Mutating a minibinder against a DUF1273 domain-containing protein

The target was a DUF1273 domain-containing protein from Eubacteriales.

Target sequence: MDRIIRREPADWRHSVAFTGHRPQKLPFGFDETDPRCVDFKRRLCNSIEMMILEGDTRFISGGALGMDMYAAEAVLTLREQYPEITLEIAIPHDGQTAKWPQSLRDRAERIREEADVITWIAHEYTKRCLFDRNYYMVSHCSVLLACFDGQPGGTAQTIETAHRLGRLITVVRSVRRKVA

Starting binder: DDDDDDDSFLKRLAKLAASAFKRSGGGPVPSVLVVIDDDDDDDDRDVLKRMRSQYRKVRRAYRKALQ

Computed backbone of the complex, before any changes:
């Protein structure tokens, strides 16, 4: 495991990790102009600000598309208002973004350049690198903020790990509960 | 109907928690599940105040449980 530390992060007791769906599992997909996506990002930003105001200063994203990317960008935006907070990107391997379209690769690179900490779980792909990245995140936080619909998969596995380690698990819905 | 969707979501979360407990061999490390949601009719200031109040209660209880 290799790290770049530009600003020293808080310990796990004041740290939040993110987990959640990739765009393929989100109801709005890759369309970030969809009002549901705009609303989700607003609610996500509100949730992160709420955590800042209650004393959490370290935010860890896995650097994936979807929830991970939106949360990382929300942290960077909030850092303008709360300069004490830090963003950490936990990268499973060097090739994480290699197959993404160029615009998304550029966006990820800008996030990594702006981040306060970069942690490489591995440099080369390993069979377990995604699990190891998720375990690193959960073991270095006290709060997991999840975008989760209840279906099995990597997000469910990360939530299960957080439960086993006794972390606080919070959930933000991808779409709002329907109002009667 | 809307209540059915919420029940299905909560049932899946409950099943996940039960599965995690079974896999851990019953080790008593409590975790607290909080669903964060907000009302369409509220302005952002009022929503933030309510969410913060609810989160503060849960966060303080959680930190106390870790001691």
């Amino acid at each position: 495991m290799d790290r770049i530390i530009r600003r020293e992060p808080a310990d796990w007791r004041h740290s939040v990790a993110f987990t959640g769906h990739r765009p393929q599992k989100l109801p709005f997909g890759f369309d970030e102009t969809d009002p549901r996506c705009v609303d989700f990002k607003r609610r996500l930003c509100n949730s992160i600000e709420m955590m800042i105001l209650e004393g959490d200063t370290r935010f860890i994203s896995g650097g994936a598309l979807g929830m991970d990317m939106y949360a990382a960008e929300a942290v960077l935006t909030l850092r303008e208002q709360y300069p004490e907070i830090t963003l950490e990107i936990a990268i499973p391997h060097d090739g994480q973004t290699a197959k993404w379209p160029q615009s998304l690769r550029d966006r990820a690179e800008r996030i990594r350049e702006e981040a306060d900490v970069i942690t490489w779980i591995a440099h080369e792909y390993t069979k377990r690198c995604l699990f190891d990245r998720n375990y690193y995140m959960v073991s270095h936080c006290s709060v997991l903020l999840a975008c989760f619909d209840g279906q099995p998969g990597g997000t469910a596995q990360t939530i299960e790990t957080a439960h086993r380690l006794g972390r606080l698990i919070t959930v933000v819905r991808s779409v709002r509960r329907k109002v009667a | 109907d809307d209540d059915d969707d919420d029940d299905s979501f909560l049932k899946r979360l409950a099943k996940l928690a039960a599965s995690a407990f079974k896999r851990s061999g019953g080790g008593p490390v409590p975790s607290v599940l909080v669903v964060i949601d907000d009302d369409d009719d509220d302005d952002d200031r009022d929503v933030l105040k309510r969410m913060r109040s609810q989160y503060r209660k849960v966060r303080r209880a959680y930190r106390k449980a870790l001691q």

All structures and outcomes described here were predicted by computation, and none was measured.

The first design carried binder mutations A17→N, A20→H and P30→K. A20 had rested against target H163, while A17 and P30 grazed target H163 and G166, respectively. Following these mutations, the binder was predicted to bind about as tightly as the start, which remained the running best. None of the new polar residues kept a steady contact, suggesting that the original contacts contributed little.

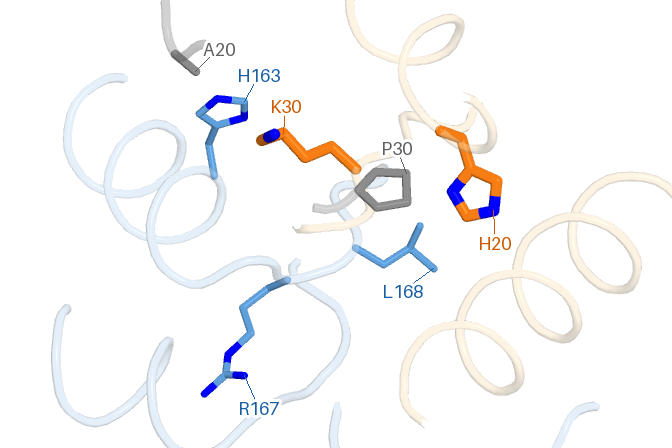
A20→H and P30→K near target H163 and R167, with the old binder laid onto the new pose (old side chains gray, new ones orange, target residues blue). Here and below, any dashes link polar atoms that lie close in one sampled model; some don't hold up in repeat predictions, and the text doesn't count them.

The second design combined D2→W and Y55→I. D2 had formed a salt bridge with target K178, while Y55 lay against target M50, M51, E54 and T170 and hydrogen-bonded to target D56. So altered, the binder was expected to bind less readily. It could not be placed reliably on the target, although one may infer that isoleucine lacked the reach of tyrosine.

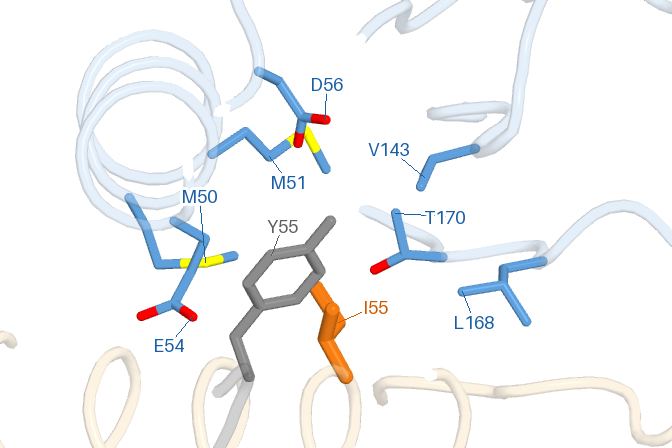
Y55→I among target M50, M51, E54 and D56.

Next came L33→I and Y62→H. L33, on the binder's strand, had touched target I169. Y62, on its second helix, had touched target S142 and G166 through L168, hydrogen-bonding to the G166 backbone. The pair amounted to a predicted upgrade to binding and became the running best. I33 kept its contact, while H62 hydrogen-bonded to the backbones of both target G166 and L168. Histidine's compact, polar ring may have suited this exposed backbone, though neither mutation was tested alone.

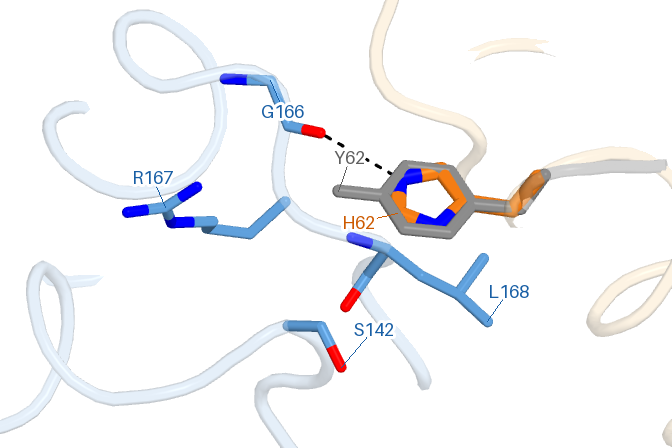
Y62→H beside target S142, G166, R167 and L168.

V34→W and V35→F enlarged neighboring strand residues. V34 had made backbone hydrogen bonds with target I169 and V171, and V35 had brushed target V171 and R173. According to the prediction, the binder was about as good at holding the target, so the running best stood. Both rings touched target V171 and F35 reached target S47, perhaps offsetting the backbone bonds lost at position 34.

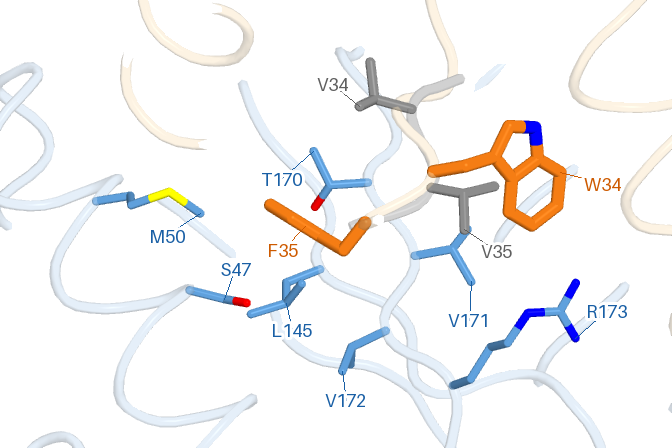
V34→W and V35→F near target S47 and V171.

The fifth design introduced D38→E, M51→K and R59→M. Loop residue D38 had touched target R43 and R176, and binder M51 had touched target M50. R59 had a salt bridge to target D56 and hydrogen bonds to target R13 and S142. With these mutations, the binder was predicted to bind less tightly. E38 had no steady partner, K51 still met target M50, and M59 retained only a contact with target V143. Methionine's inability to replace arginine's polar bonds was one plausible cause.

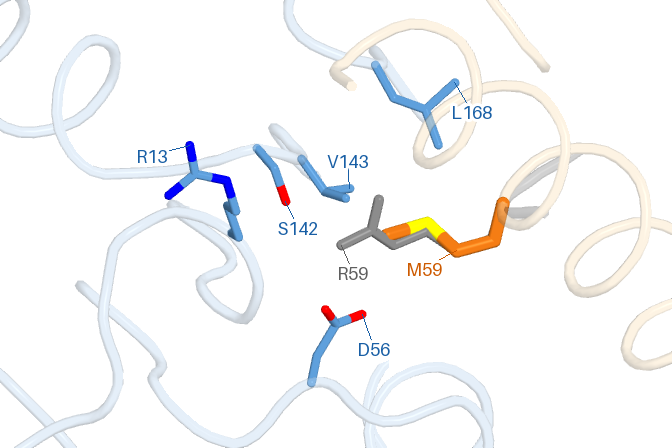
R59→M near target R13, D56, S142 and V143.

R12→A and V35→D followed. R12, on the binder's first helix, had leaned on target G150, while V35 had only skimmed target V171 and R173. The modelled binder bound about as before, and neither mutation was kept. A12 lost its contact and D35 gained a salt bridge with target R173, so the effects may have been small or may have cancelled.

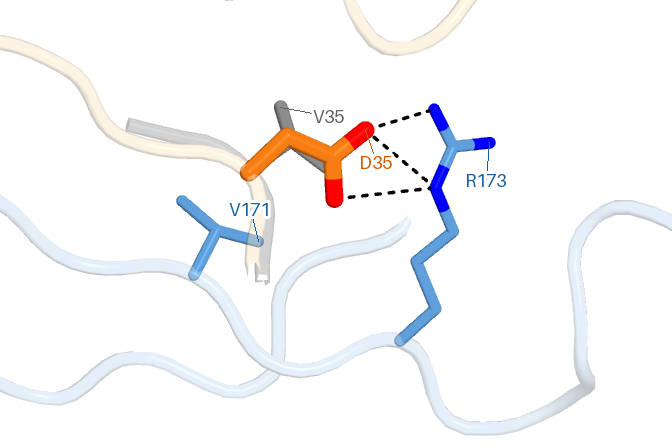
V35→D beside target V171 and R173.

The seventh design paired D6→A with D38→Y. D6 had formed salt bridges with target R173 and R177, and D38 had lain against target R43 and R176. This was a computed upgrade, and both mutations joined the running best. A6 made little contact, but Y38 kept the old neighbors and added a backbone hydrogen bond with target R177. Binder D44 also gained a salt bridge with target R176. Aromatic rings pack well against arginine, so tyrosine may have helped settle the loop.

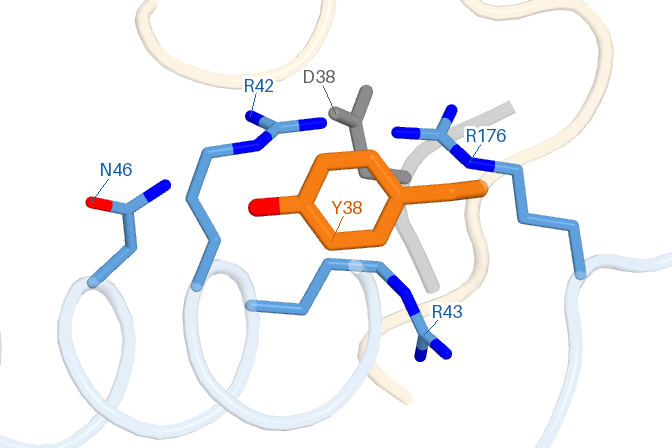
D38→Y among target R42, R43, N46 and R176.

Then came L16→F and R56→Q. L16 had contacted target F148 and I159, and R56 had a salt bridge with target E54. The prediction made the binder scarcely better or worse at holding the target, leaving the running best unchanged. F16 additionally reached target A156, and Q56 hydrogen-bonded to target E54. The site apparently tolerated both the larger ring and the neutral polar group.

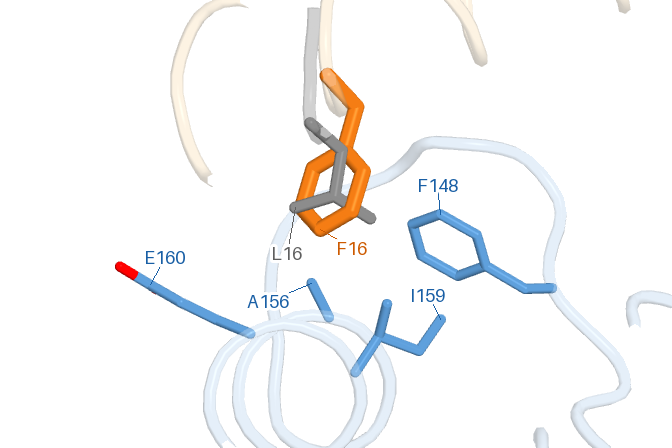
L16→F near target F148, A156 and I159.

The ninth design carried L13→K and Y55→M. L13 had touched target F148, and Y55 had covered target M50, M51, E54 and L168. Following these mutations, the binder was expected to bind far less tightly. It shifted on the target, with K13 forming a salt bridge to target E160 and M55 touching target M50, L168 and T170. Charging a nonpolar contact and removing a broad ring could each have been costly.

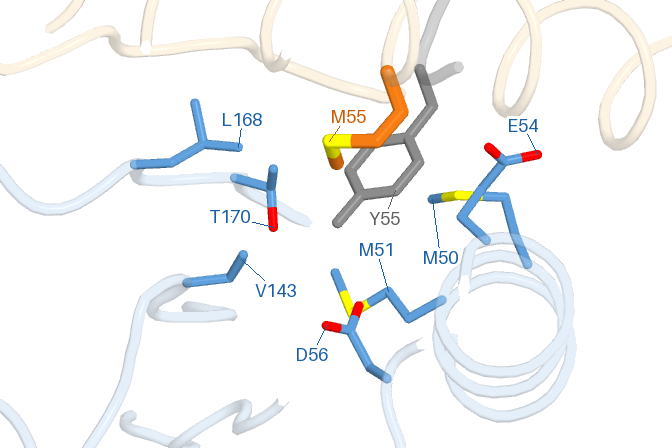
Y55→M among target M50, M51, E54 and L168.

R59→E and R63→E reversed charges on the second helix. Both arginines had formed salt bridges with target D56 and hydrogen bonds to the target R13 backbone, and R63 also bonded to target H14 and E54. The binder was now predicted to bind far less readily. No dependable arrangement of the complex emerged, but repulsion between the glutamates and target E54 and D56 was a likely reason.

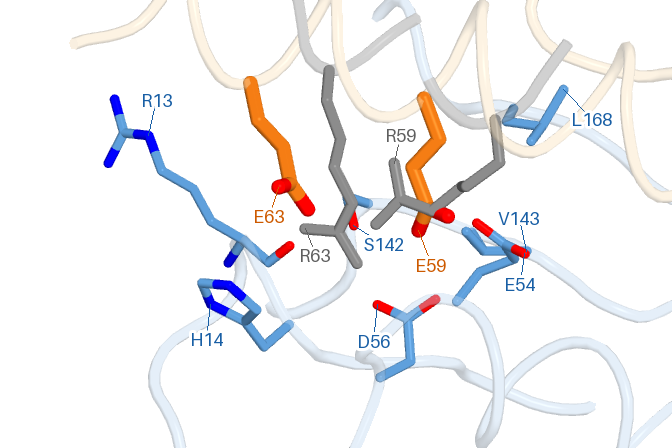
R59→E and R63→E near target R13, E54 and D56, with the variant laid onto the earlier pose.

The eleventh design combined A6→V, V34→H and L66→I. A6 had grazed target R173 and R177, V34 had paired with the backbone of target I169 and V171, and L66 had touched target W12. Together they were a predicted upgrade and were carried forward. V6 nestled against target F148, D149 and R173, H34 preserved the strand pairing, and I66 added a backbone hydrogen bond to target R13. Binder D7 also gained a salt bridge with target R173, so a better-seated first helix may have contributed.

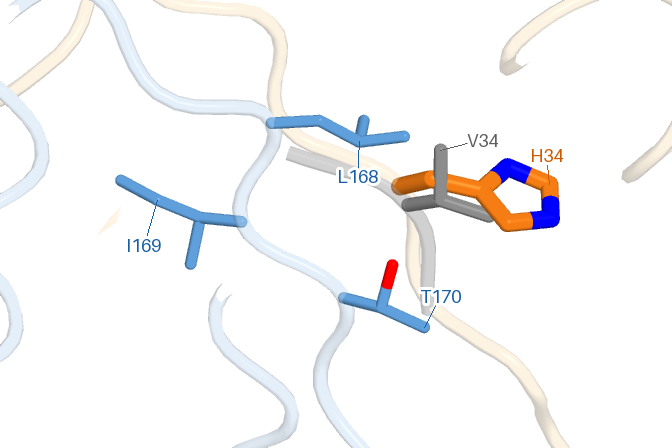
V34→H beside target L168, I169 and T170.

D37→L, Y38→D and D39→S rewrote the binder's loop. D37 had salt bridges with target R173 and R177, Y38 had contacted target R43, R176 and R177, and D39 had a salt bridge with target R177. According to the prediction, the binder became far worse at holding the target. Its position shifted, and although D38 paired with target R176, the earlier salt bridges and the backbone bond at position 38 vanished. The placement of acidic groups along this arginine-rich stretch probably mattered.

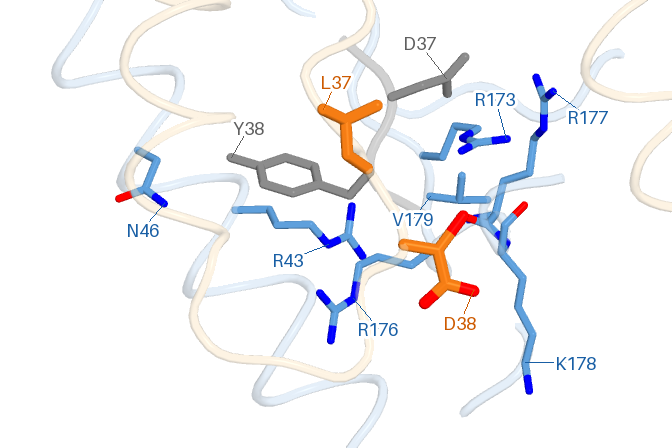
Y38→D and D37→L near target R43, R173, R176 and R177.

The thirteenth design made D1→S, V6→A and H34→V. D1 had no steady contact, V6 had met target F148, D149 and R173, and H34 had paired with target I169 and V171. After these mutations, the binder was computed to bind less tightly. A6 made only glancing contacts and binder D7 lost its salt bridge, while V34 kept the backbone bonds. This supported a role for V6 without isolating it, and the contacts did not explain any benefit from H34.

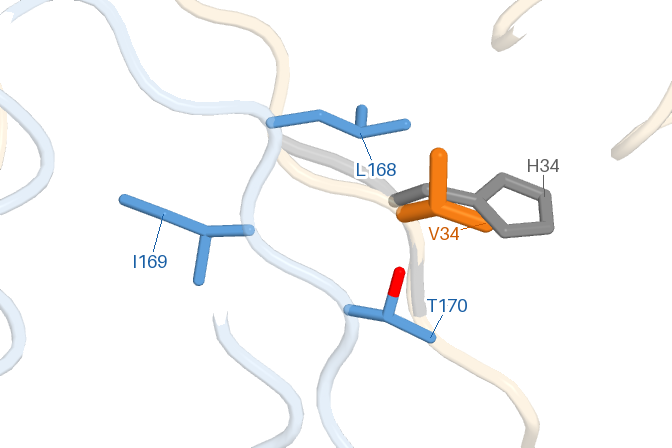
H34→V beside target L168, I169 and T170.

Next were F9→Q, L10→F and R63→A. F9 had lain against target F148, A156, I159 and E160, L10 had touched target V171, and R63 had bonded to target R13, H14, E54 and D56. The modelled binder bound far less readily. In a shifted pose, Q9 met target D149 and G150, F10 stayed on target V171, and A63 held nothing steadily. Removing a likely anchor from each helix could explain the decline.

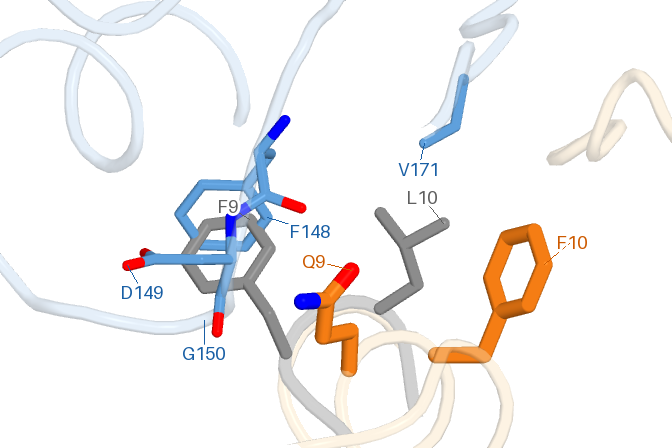
F9→Q and L10→F near target F148, D149, G150 and V171, with the old binder laid onto the new pose.

The fifteenth design paired Y38→F with R52→M. Y38 had touched target R43 and R176 and bonded to the target R177 backbone, while R52 had touched target M50 and formed a salt bridge with target E49. This was a large predicted downgrade. F38 met target R43 and N46 but lost the backbone bond, and M52 touched target M50, L53 and E54 without a salt bridge. Tyrosine's hydroxyl may have helped orient the loop, though the lost charge could equally have mattered.

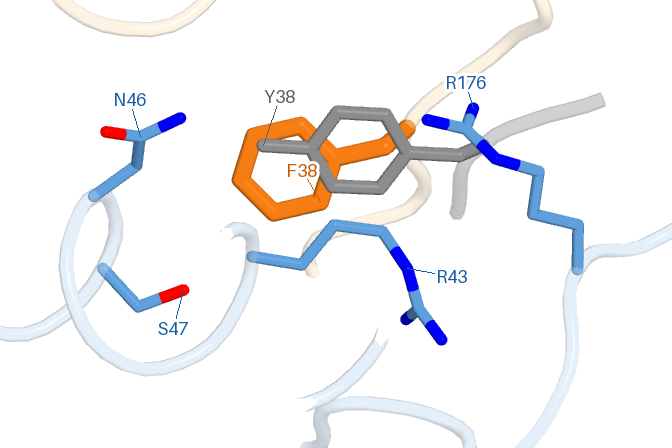
Y38→F among target R43, N46, S47 and R176.

The best overall was the eleventh design, predicted to bind far better than the start. It carried D6→V, L33→I, V34→H, D38→Y, Y62→H and L66→I.

Final binder: DDDDDVDSFLKRLAKLAASAFKRSGGGPVPSVIHVIDYDDDDDDRDVLKRMRSQYRKVRRAHRKAIQ

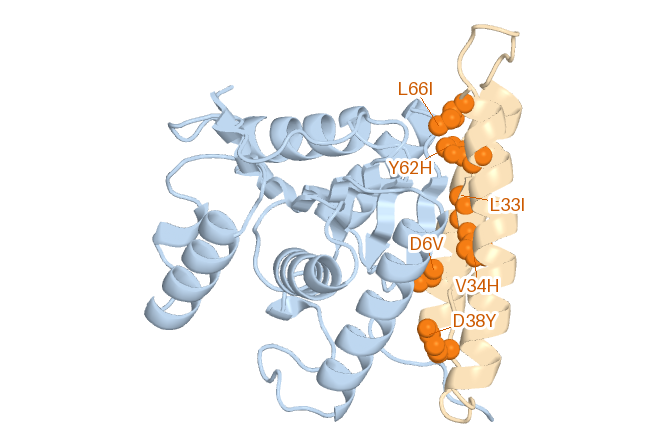
The final complex, with the target pale blue, the binder pale orange and side chains that differ from the start as orange spheres.

The predictions favored a binder whose strand, at positions 32 to 36, paired with the target backbone from R167 to V171. On the first helix, they favored nonpolar V6 and F9 against target F148, with leucine at 13. In the loop, they favored Y38 between acidic D37 and D39, facing the target's arginines. On the second helix, they favored Y55 over target M50 and M51, R52 near target E49, R59 and R63 near target D56, and H62 against exposed backbone. Because mutations came in groups, these individual preferences remained inferences.

The changes to avoid were reversing or removing those arginines' charges, replacing F9, Y38 or Y55, charging position 13, and stripping the loop of its salt bridges. Designs with larger rings at binder positions 16, 34 and 35 brought no clear predicted gain.